# Editing an antibody against a DUF4440 domain protein

The target is a DUF4440 domain-containing protein from Cyclobacteriaceae. Its site spans a helix, the following loop, and nearby strands and loops.

Target sequence: MDDVLITTGAGTLISGKKALQDYIKRASGPKMYWIRTPEEIKVNPESKLAWETGTWKGYFEDSDKPVVGGNYSAQWTKKSGIWLIQSQLFVTLTLE

Starting antibody Fv: VH: EVQLVESGGGLVQPGGSLRLSCAASGFTLGGWSIHWVRQAPGKGLEWVASIYSAGSLTYYADSVKGRFTISADTSKNTAYLQMNSLRAEDTAVYYCARSELGFPIDYWGQGTLVTVSS VL: DIQMTQSPSSLSASVGDRVTITCRASQSISNSLAWYQQKPGKAPKLLIYSTEYLESGVPSRFSGSRSGTDFTLTISSLQPEDFATYYCQQSSSRRRTFGQGTKVEIK

Computed backbone of the complex, before any changes:
């Protein structure tokens, strides 16, 4: 979304699609994969909004041992006719 | 204001040990990676070791593997490089540097000199 | 480990000259290459990240480009403050490695 709002696990605020694209372009580290585990999803069909919470873990491509992780929440919207993430909040927490 | 301050350098005989410290301020080590990079007098930069997200995932250059240990103490916001079995070729300025996971090194300390000589 | 072969090891140039420094990776590193500037007695400073993006506060006379595993740092019009040693670094691997450096000297 053009007005997406994201707070990274390290506390960086990313406001808008351009800022997100710039953040992605800056990324140049080793290849990683990410696993989100949703724990709760609540939908309000009248407002076309959904609330999601869960945990997340990040892994280097060739490892099954997480290097980073924590909690996340997301707000989804179906305003455009498909579900899109309007905002996401991540926090890095101690693993285990 | 972000700062990385290295300490613990000095003169040591071959075979000896030193522990370098990298005290961080202006940010919390959690979520960041710490790198040790050294520079021998008149020479280029050589990556030595990295610790990712102040965890147990550590990586070392072949030249120091088995002799050096990188660690971090998040309660003291400080990273360490334990250097054992030191050799003359380990003589260098040792820089501490940080990166956000998946990003380049964006800040370097000023370095601490380690001299290994009899 | 991924080897970074940097050339030339040194060069002499005059103020206003166009300077080109190259760095070759021993295997594909995608865009995961940064350029650092180091002046005598100082810690290195990030100039360019992800091959082509200027760090904040870096003058536009610096630029970076890539062709396959060959990476280029260009200074379009050399200034007195640009005399320094330049290093490339790959971050595609967790075992980050540097090129051997290029010293840019006044002619």
């Amino acid at each position: 979304m053009d007005d997406v709002l994201i707070t990274t696990g390290a506390g960086t605020l990313i406001s808008g699609k351009k800022a997100l694209q710039d953040y992605i372009k800056r990324a140049s580290g080793p290849k990683m994969y990410w696993i989100r585990t949703p724990e709760e999803i609540k939908v309000n069909p009248e407002s076309k909004l959904a609330w999601e919470t869960g945990t997340w873990k990040g892994y280097f491509e060739d490892s099954d041992k997480p290097v980073v992780g924590g909690n996340y929440s997301a707000q989804w919207t179906k305003k455009s006719g498909i579900w899109l993430i309007q905002s996401q909040l991540f926090v890095t927490l101690t693993l285990e | 204001e972000v700062q990385l301050v290295e300490s613990g350098g000095g003169l040591v005989q071959p075979g000896g040990s030193l522990r370098l410290s990298c005290a961080a301020s202006g940010f919390t080590l959690g979520g960041w990676s710490i790198h040790w990079v050294r520079q021998a007098p008149g020479k280029g930069l050589e990556w030595v070791a990295s610790i990712y997200s102040a965890g147990s995932l550590t990586y070392y250059a072949d030249s120091v593997k088995g002799r050096f240990t990188i660690s971090a103490d998040t309660s003291k916001n400080t990273a360490y490089l334990q250097m054992n079995s030191l050799r003359a070729e380990d003589t260098a300025v040792y820089y501490c540097a940080r990166s956000e996971l998946g990003f380049p090194i964006d800040y370097w300390g000023q370095g601490t000199l380690v001299t290994v000589s009899s | 480990d991924i080897q970074m072969t940097q050339s030339p090891s040194s060069l002499s140039a005059s103020v206003g000259d166009r300077v080109t420094i190259t760095c070759r990776a021993s295997q594909s590193i995608s865009n995961s290459l940064a350029w650092y500037q180091q002046k005598p007695g100082k810690a290195p400073k990030l100039l360019i990240y992800s091959t082509e993006y200027l760090e904040s506060g870096v003058p536009s006379r610096f630029s970076g480009s890539r062709s396959g595993t060959d990476f280029t740092l260009t200074i379009s019009s050399l200034q007195p403050e640009d005399f320094a040693t330049y290093y490339c670094q790959q971050s595609s691997s967790r075992r980050r490695t540097f090129g051997q450096g290029t010293k840019v000297e006044i002619k």

Numbering is sequential along each chain. HC and LC mark the antibody's heavy and light chain residues; unmarked residues are the target's. Each mutant is compared with the parent, the best design so far. All structures and binding effects here are computed, not measured in a laboratory.

## 1. LC 91 and 94

LC serine 91 to histidine replaces a hydrogen bond partner of the Ser28 backbone. LC arginine 94 to glycine removes a side chain lying against Pro30 and Phe60. Does binding go up, go down or stay flat?

Prediction: Flat. Both new residues only graze the target. Fresh contacts from HC CDR-H2 may compensate.

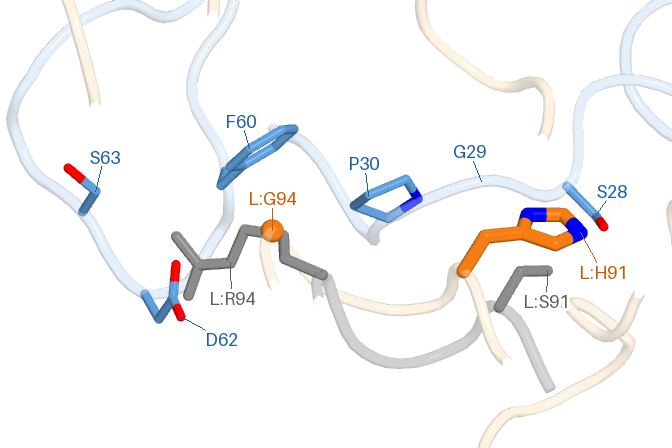
LC arginine 94 to glycine and serine 91 to histidine near Ser28, Pro30 and Phe60, with old side chains gray, new ones orange and the target blue. Only one of the repeated predictions is pictured each time, with dashes for its possible hydrogen bonds; only those that persist from model to model count as bonds in the text.

## 2. HC 56 and LC 50

HC serine 56 to alanine alters a residue without steady contact. LC serine 50 to aspartate alters one hydrogen-bonded to the Lys25 and Arg26 backbone. Gain, loss or no change?

Prediction: Loss. The complex cannot be modelled with confidence, so contacts offer no explanation.

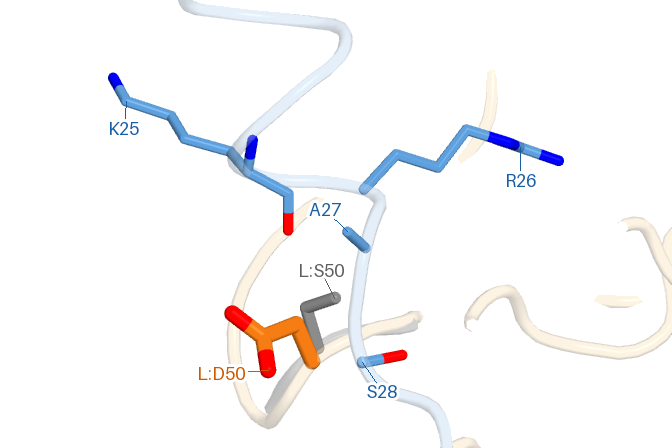
LC serine 50 to aspartate near Lys25 and Arg26.

## 3. LC 50 and 92

LC serine 50 to glutamine lengthens that same backbone-binding residue. LC serine 92 to glutamate changes one that brushes Ser28 and Pro30. Where does this mutant land relative to the parent?

Prediction: On par. LC Gln50 trades its hydrogen bonds for packing on Ser28, perhaps an even exchange. LC Glu92 stays peripheral.

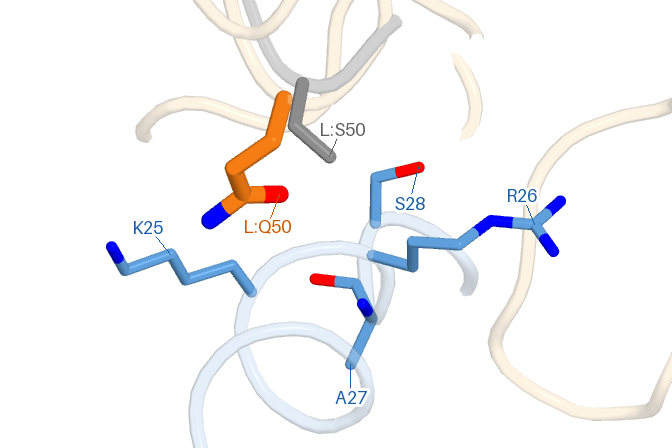
LC serine 50 to glutamine near Lys25, Arg26 and Ser28.

## 4. LC 31 and 94

LC asparagine 31 to tryptophan enlarges a residue with no stable contact, while LC arginine 94 to lysine keeps a positive charge against Pro30 and Phe60. Does this hurt or help binding?

Prediction: Neither. LC Trp31 finds no partner. LC Lys94 keeps the packing and adds a salt bridge to Asp62, possibly too exposed to matter.

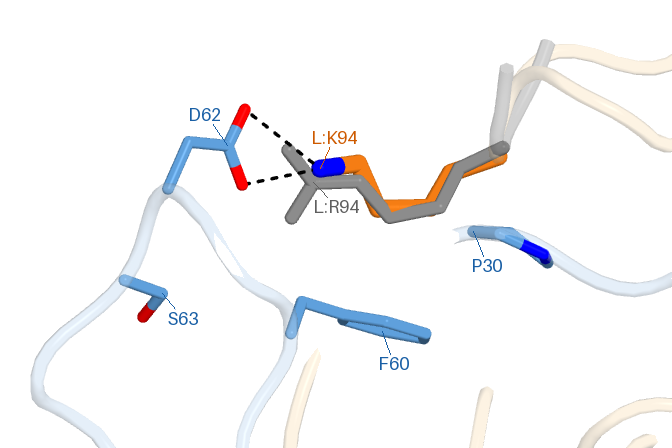
LC arginine 94 to lysine near Pro30, Phe60 and Asp62.

## 5. LC 32 and 49

LC serine 32 to alanine removes a hydroxyl bonded to the Ser28 backbone. LC tyrosine 49 to phenylalanine changes a framework ring resting on Arg26. Is binding stronger than the parent's?

Prediction: No, it matches. Both keep their packing, and LC Ser50 gains a bond to Ser28, so both hydroxyls look dispensable.

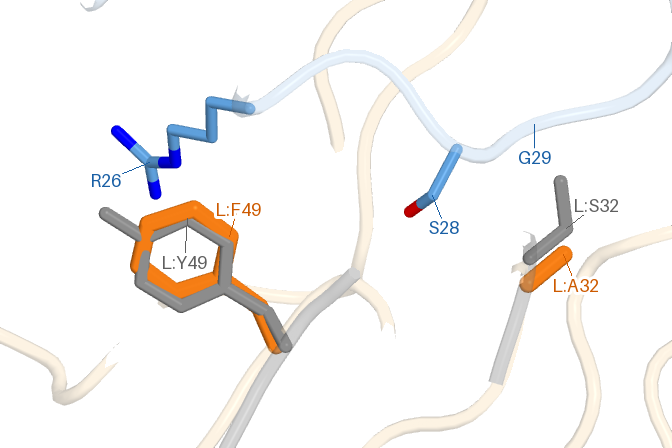
LC serine 32 to alanine and tyrosine 49 to phenylalanine near Ser28 and Arg26.

## 6. HC 103 and LC 96

HC phenylalanine 103 to histidine changes the CDR-H3 ring against Tyr23, Arg26 and Ala27. LC arginine 96 to tyrosine replaces a residue lacking steady contact. Up, down or flat?

Prediction: Up, and both edits carry forward. HC His103 keeps the same neighbours and LC Tyr96 skims Pro30. Hydrogen bonds appear from HC Glu100 to Thr12 and LC Ser50 to Ser28. A smaller, polar ring may suit this spot, though either edit could be responsible.

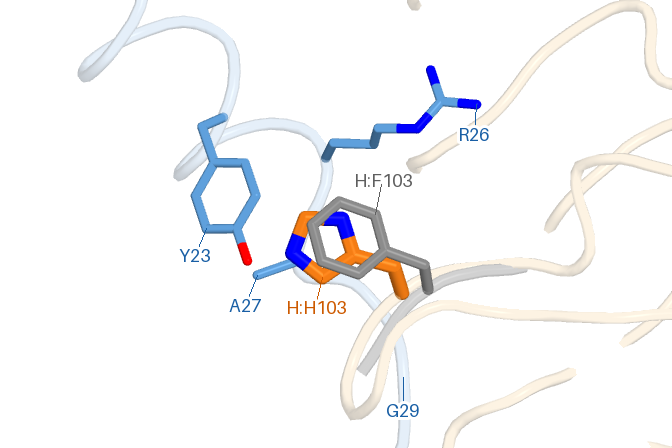
HC phenylalanine 103 to histidine near Tyr23, Arg26 and Ala27.

## 7. HC 30 and 57

HC glycine 30 to leucine adds a side chain where Gly9 and Thr92 are hardly touched. HC leucine 57 to arginine changes a residue packed against Phe60 and Val67. Gain, loss or no change?

Prediction: Gain, and this becomes the parent. HC Leu30 packs along Thr92, Leu93 and Thr94. HC Arg57 retains the hydrophobic contacts and hydrogen-bonds to Ser63 and the Lys65 backbone. Together they probably widen the interface.

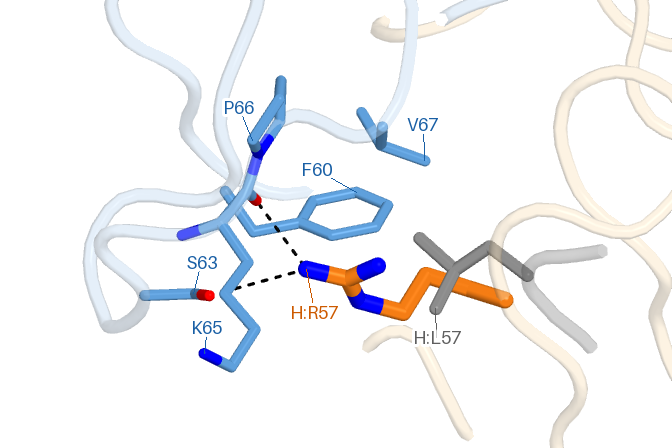
HC leucine 57 to arginine near Phe60, Ser63, Lys65 and Val67.

## 8. HC 30 and 102

HC leucine 30 to tyrosine puts a ring against Thr92 through Thr94. HC glycine 102 to tyrosine enlarges a residue whose backbone bonds to Ser28 and Gly29. Where does the mutant land?

Prediction: Below the parent. Yet both keep their contacts, HC Tyr30 bonds to the Leu93 and Leu95 backbone, and HC Tyr102 reaches Tyr23, Ala27 and Trp34. Replacing a flexible glycine may strain the loop, but the contacts don't show it.

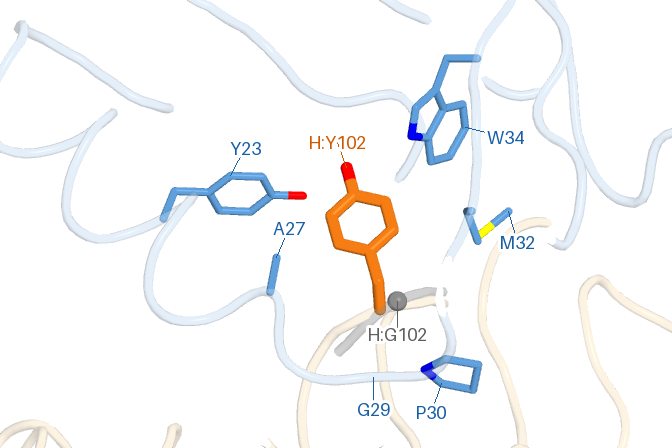
HC glycine 102 to tyrosine near Tyr23, Ala27 and Trp34.

## 9. HC 53 and 103

HC serine 53 to leucine enlarges a residue touching Val68. HC histidine 103 to isoleucine removes the ring against Tyr23, Arg26 and Ala27. Does this hurt or help?

Prediction: It hurts. Neither new residue holds a steady contact, and CDR-H2 rearranges. Branched isoleucine may fit the helix less well than a flat side chain.

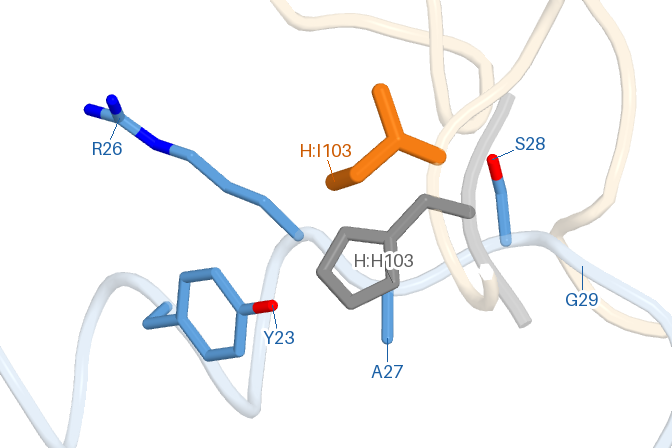
HC histidine 103 to isoleucine near Tyr23, Arg26 and Ala27.

## 10. HC 53 and 103 again

The same Val68 and helix contacts now face HC serine 53 to valine and HC histidine 103 to arginine. Is binding stronger?

Prediction: No, about equal. HC Val53 loses Val68, which HC Ala54 picks up. HC Arg103 still packs on Tyr23, perhaps because its flat tip partly mimics a ring.

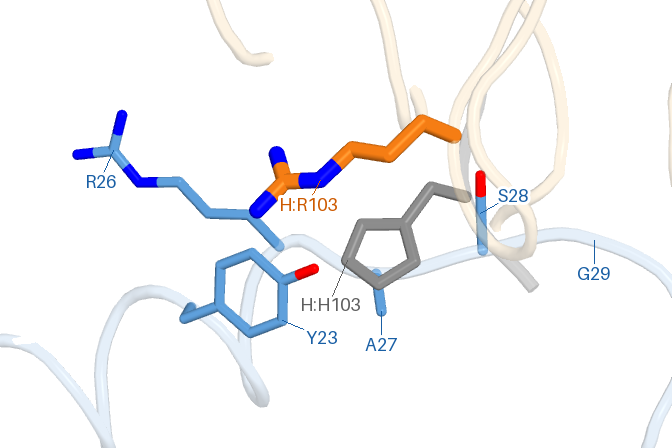
HC histidine 103 to arginine near Tyr23 and Arg26.

## 11. HC 30 and 100

HC leucine 30 to asparagine makes the contact with Thr92 through Thr94 polar. HC glutamate 100 to tryptophan replaces a residue that touches Ala10 and hydrogen-bonds to Tyr23. Up, down or flat?

Prediction: Flat. HC Asn30 swaps packing for a bond to the Thr92 backbone. HC Trp100 covers Gly9 and Ala10 and still bonds to Tyr23, suggesting that charge is optional here.

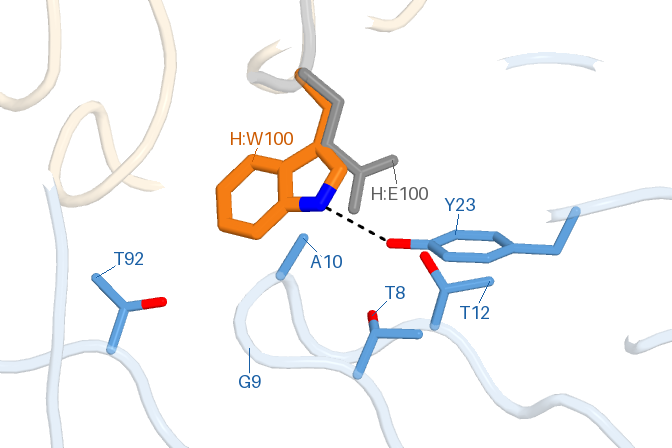
HC glutamate 100 to tryptophan near Gly9, Ala10 and Tyr23.

## 12. HC 57 and LC 50

HC arginine 57 to asparagine shortens a residue reaching Phe60, Ser63, Lys65 and Val67. LC serine 50 to isoleucine removes a hydroxyl bonded to Ser28 and the Lys25 backbone. Gain, loss or no change?

Prediction: Loss. HC Asn57 keeps only Val67, while LC Ile50 packs on Ala27 and Ser28. Losing hydrogen bonds at both positions is a likely cause.

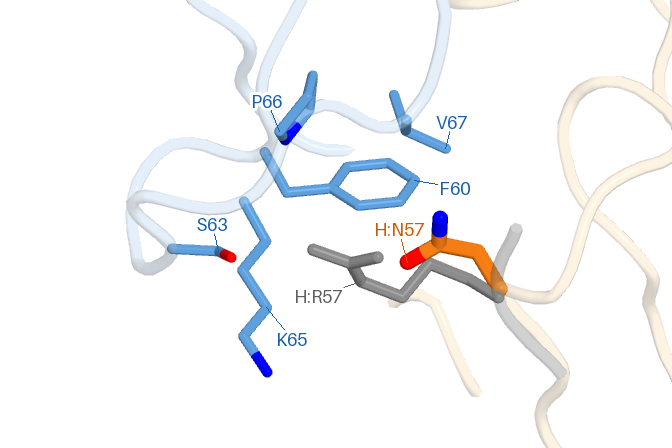
HC arginine 57 to asparagine near Phe60, Ser63, Lys65 and Val67.

## 13. HC 106 and LC 49

HC aspartate 106 to glutamate lengthens a residue grazing Arg26. LC tyrosine 49 to asparagine removes a ring packed on it. Where does this mutant land?

Prediction: Below the parent. HC Glu106 has no steady contact, and HC His103 loses Arg26. LC Asn49 bonds to Ser28 and the Arg26 backbone, apparently a poor substitute for ring packing.

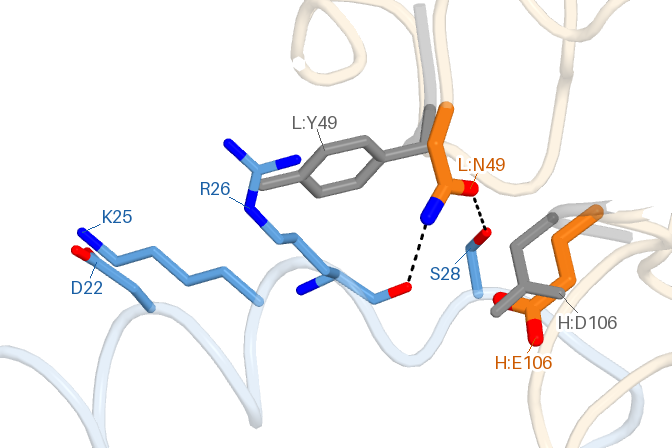
LC tyrosine 49 to asparagine and HC aspartate 106 to glutamate near Arg26 and Ser28.

## 14. HC 54 and 101

HC alanine 54 to serine adds a hydroxyl to a residue without steady contact. HC leucine 101 to valine trims one lying on Met32, Val67 and Val68. Does this hurt or help?

Prediction: It helps greatly, giving a new parent. HC Ser54 packs on Val68 and hydrogen-bonds to the backbone of Gly69, Leu93 and Leu95. HC Val101 keeps Met32 and Val68, and HC Gly55 pairs with the Val67 backbone. The serine's network is a plausible cause, though neither edit is tested alone.

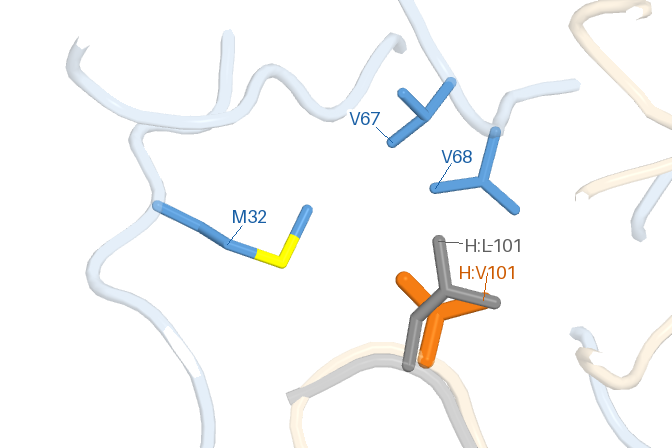
HC leucine 101 to valine near Met32, Val67 and Val68.

## 15. HC 30 and 52

HC leucine 30 to isoleucine reshapes the contact with Thr92 and Leu93. HC tyrosine 52 to phenylalanine changes a ring against Phe60 and Val67. Is binding stronger?

Prediction: No, it weakens. HC Ile30 keeps its partners, but HC Phe52 loses Val67 and the HC Ser54 hydrogen bonds vanish. Either edit may nudge CDR-H2 out of position.

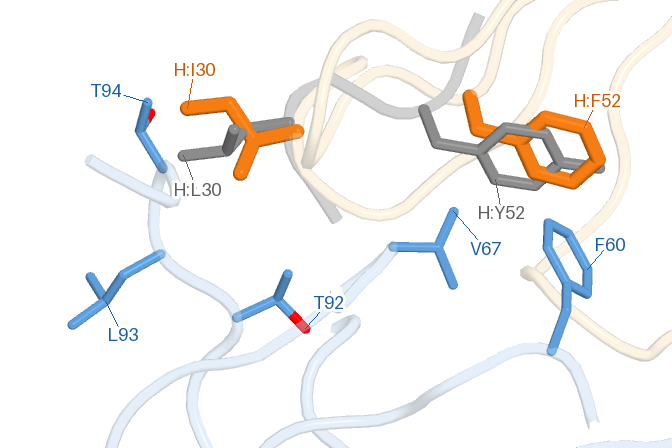
HC leucine 30 to isoleucine and tyrosine 52 to phenylalanine near Thr92, Leu93, Phe60 and Val67.

## 16. LC 49 and 93

LC tyrosine 49 to tryptophan enlarges the ring on Arg26. LC serine 93 to tyrosine enlarges a residue brushing Pro30. Up, down or flat?

Prediction: Sharply down. LC Trp49 adds Lys25, and LC Tyr93 stays marginal. LC Ser50 loses its hydrogen bonds and HC Ser54 loses Gly69, hinting that the bulk shifts the antibody.

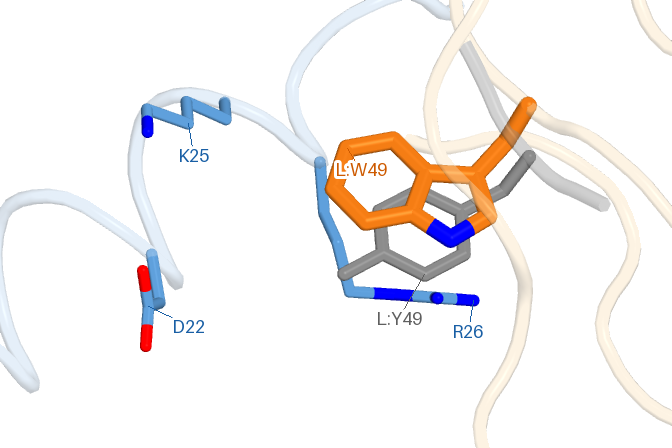
LC tyrosine 49 to tryptophan near Lys25 and Arg26.

## 17. HC 54 and LC 32

HC serine 54 to glutamine lengthens the residue bonded to Gly69, Leu93 and Leu95. LC serine 32 to tyrosine replaces one bonded to the Ser28 backbone. Gain, loss or no change?

Prediction: Loss. HC Gln54, probably too long for the niche, only grazes Thr94, and HC Gly55 releases Val67. LC Tyr32 packs on Ser28, Gly29 and Lys31 but loses the hydrogen bond.

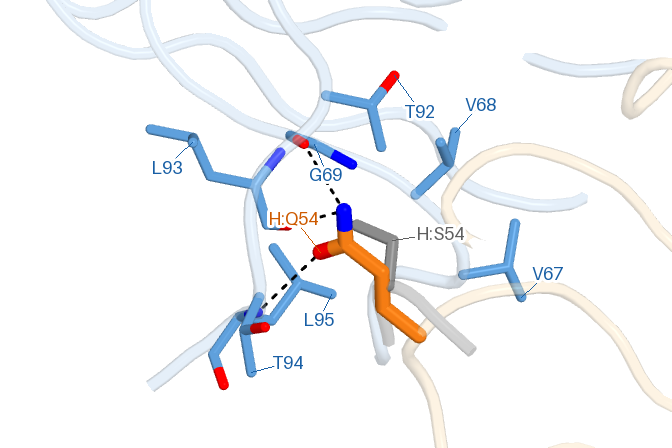
HC serine 54 to glutamine near Val68, Gly69, Leu93 and Leu95.

## What does this target want from a binder?

Mutant 14 is the best overall, predicted to bind far better than the start, with moderate confidence in its interface. It carries HC Leu30, Ser54, Arg57, Val101 and His103, plus LC Tyr96.

Final sequence: VH: EVQLVESGGGLVQPGGSLRLSCAASGFTLLGWSIHWVRQAPGKGLEWVASIYSSGSRTYYADSVKGRFTISADTSKNTAYLQMNSLRAEDTAVYYCARSEVGHPIDYWGQGTLVTVSS VL: DIQMTQSPSSLSASVGDRVTITCRASQSISNSLAWYQQKPGKAPKLLIYSTEYLESGVPSRFSGSRSGTDFTLTISSLQPEDFATYYCQQSSSRRYTFGQGTKVEIK

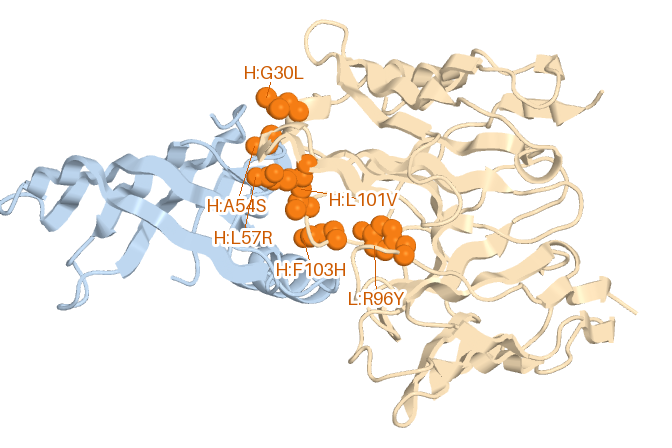
The final complex, with the target pale blue, the antibody pale orange and changed side chains as orange spheres.

Around Phe60, Val67 and the target's C-terminal end, the predictions favor a small hydroxyl at HC 54, a long hydrogen-bonding side chain at HC 57, tyrosine at HC 52 and leucine at HC 30. They favor a compact hydrophobe at HC 101 against Met32 and Val68.

Along the helix and its loop, they favor glycine at HC 102, a flat side chain at HC 103, a six-membered ring at LC 49 against Arg26, and a neutral polar residue at LC 50. HC 100 and LC 94 appear tolerant.

The edits all come in pairs, so individual blame is uncertain. Still, the predictions argue against extra bulk at HC 54, HC 102 or LC 49, against shortening HC 57, and against adding contacts at the expense of hydrogen bonds to the target's backbone.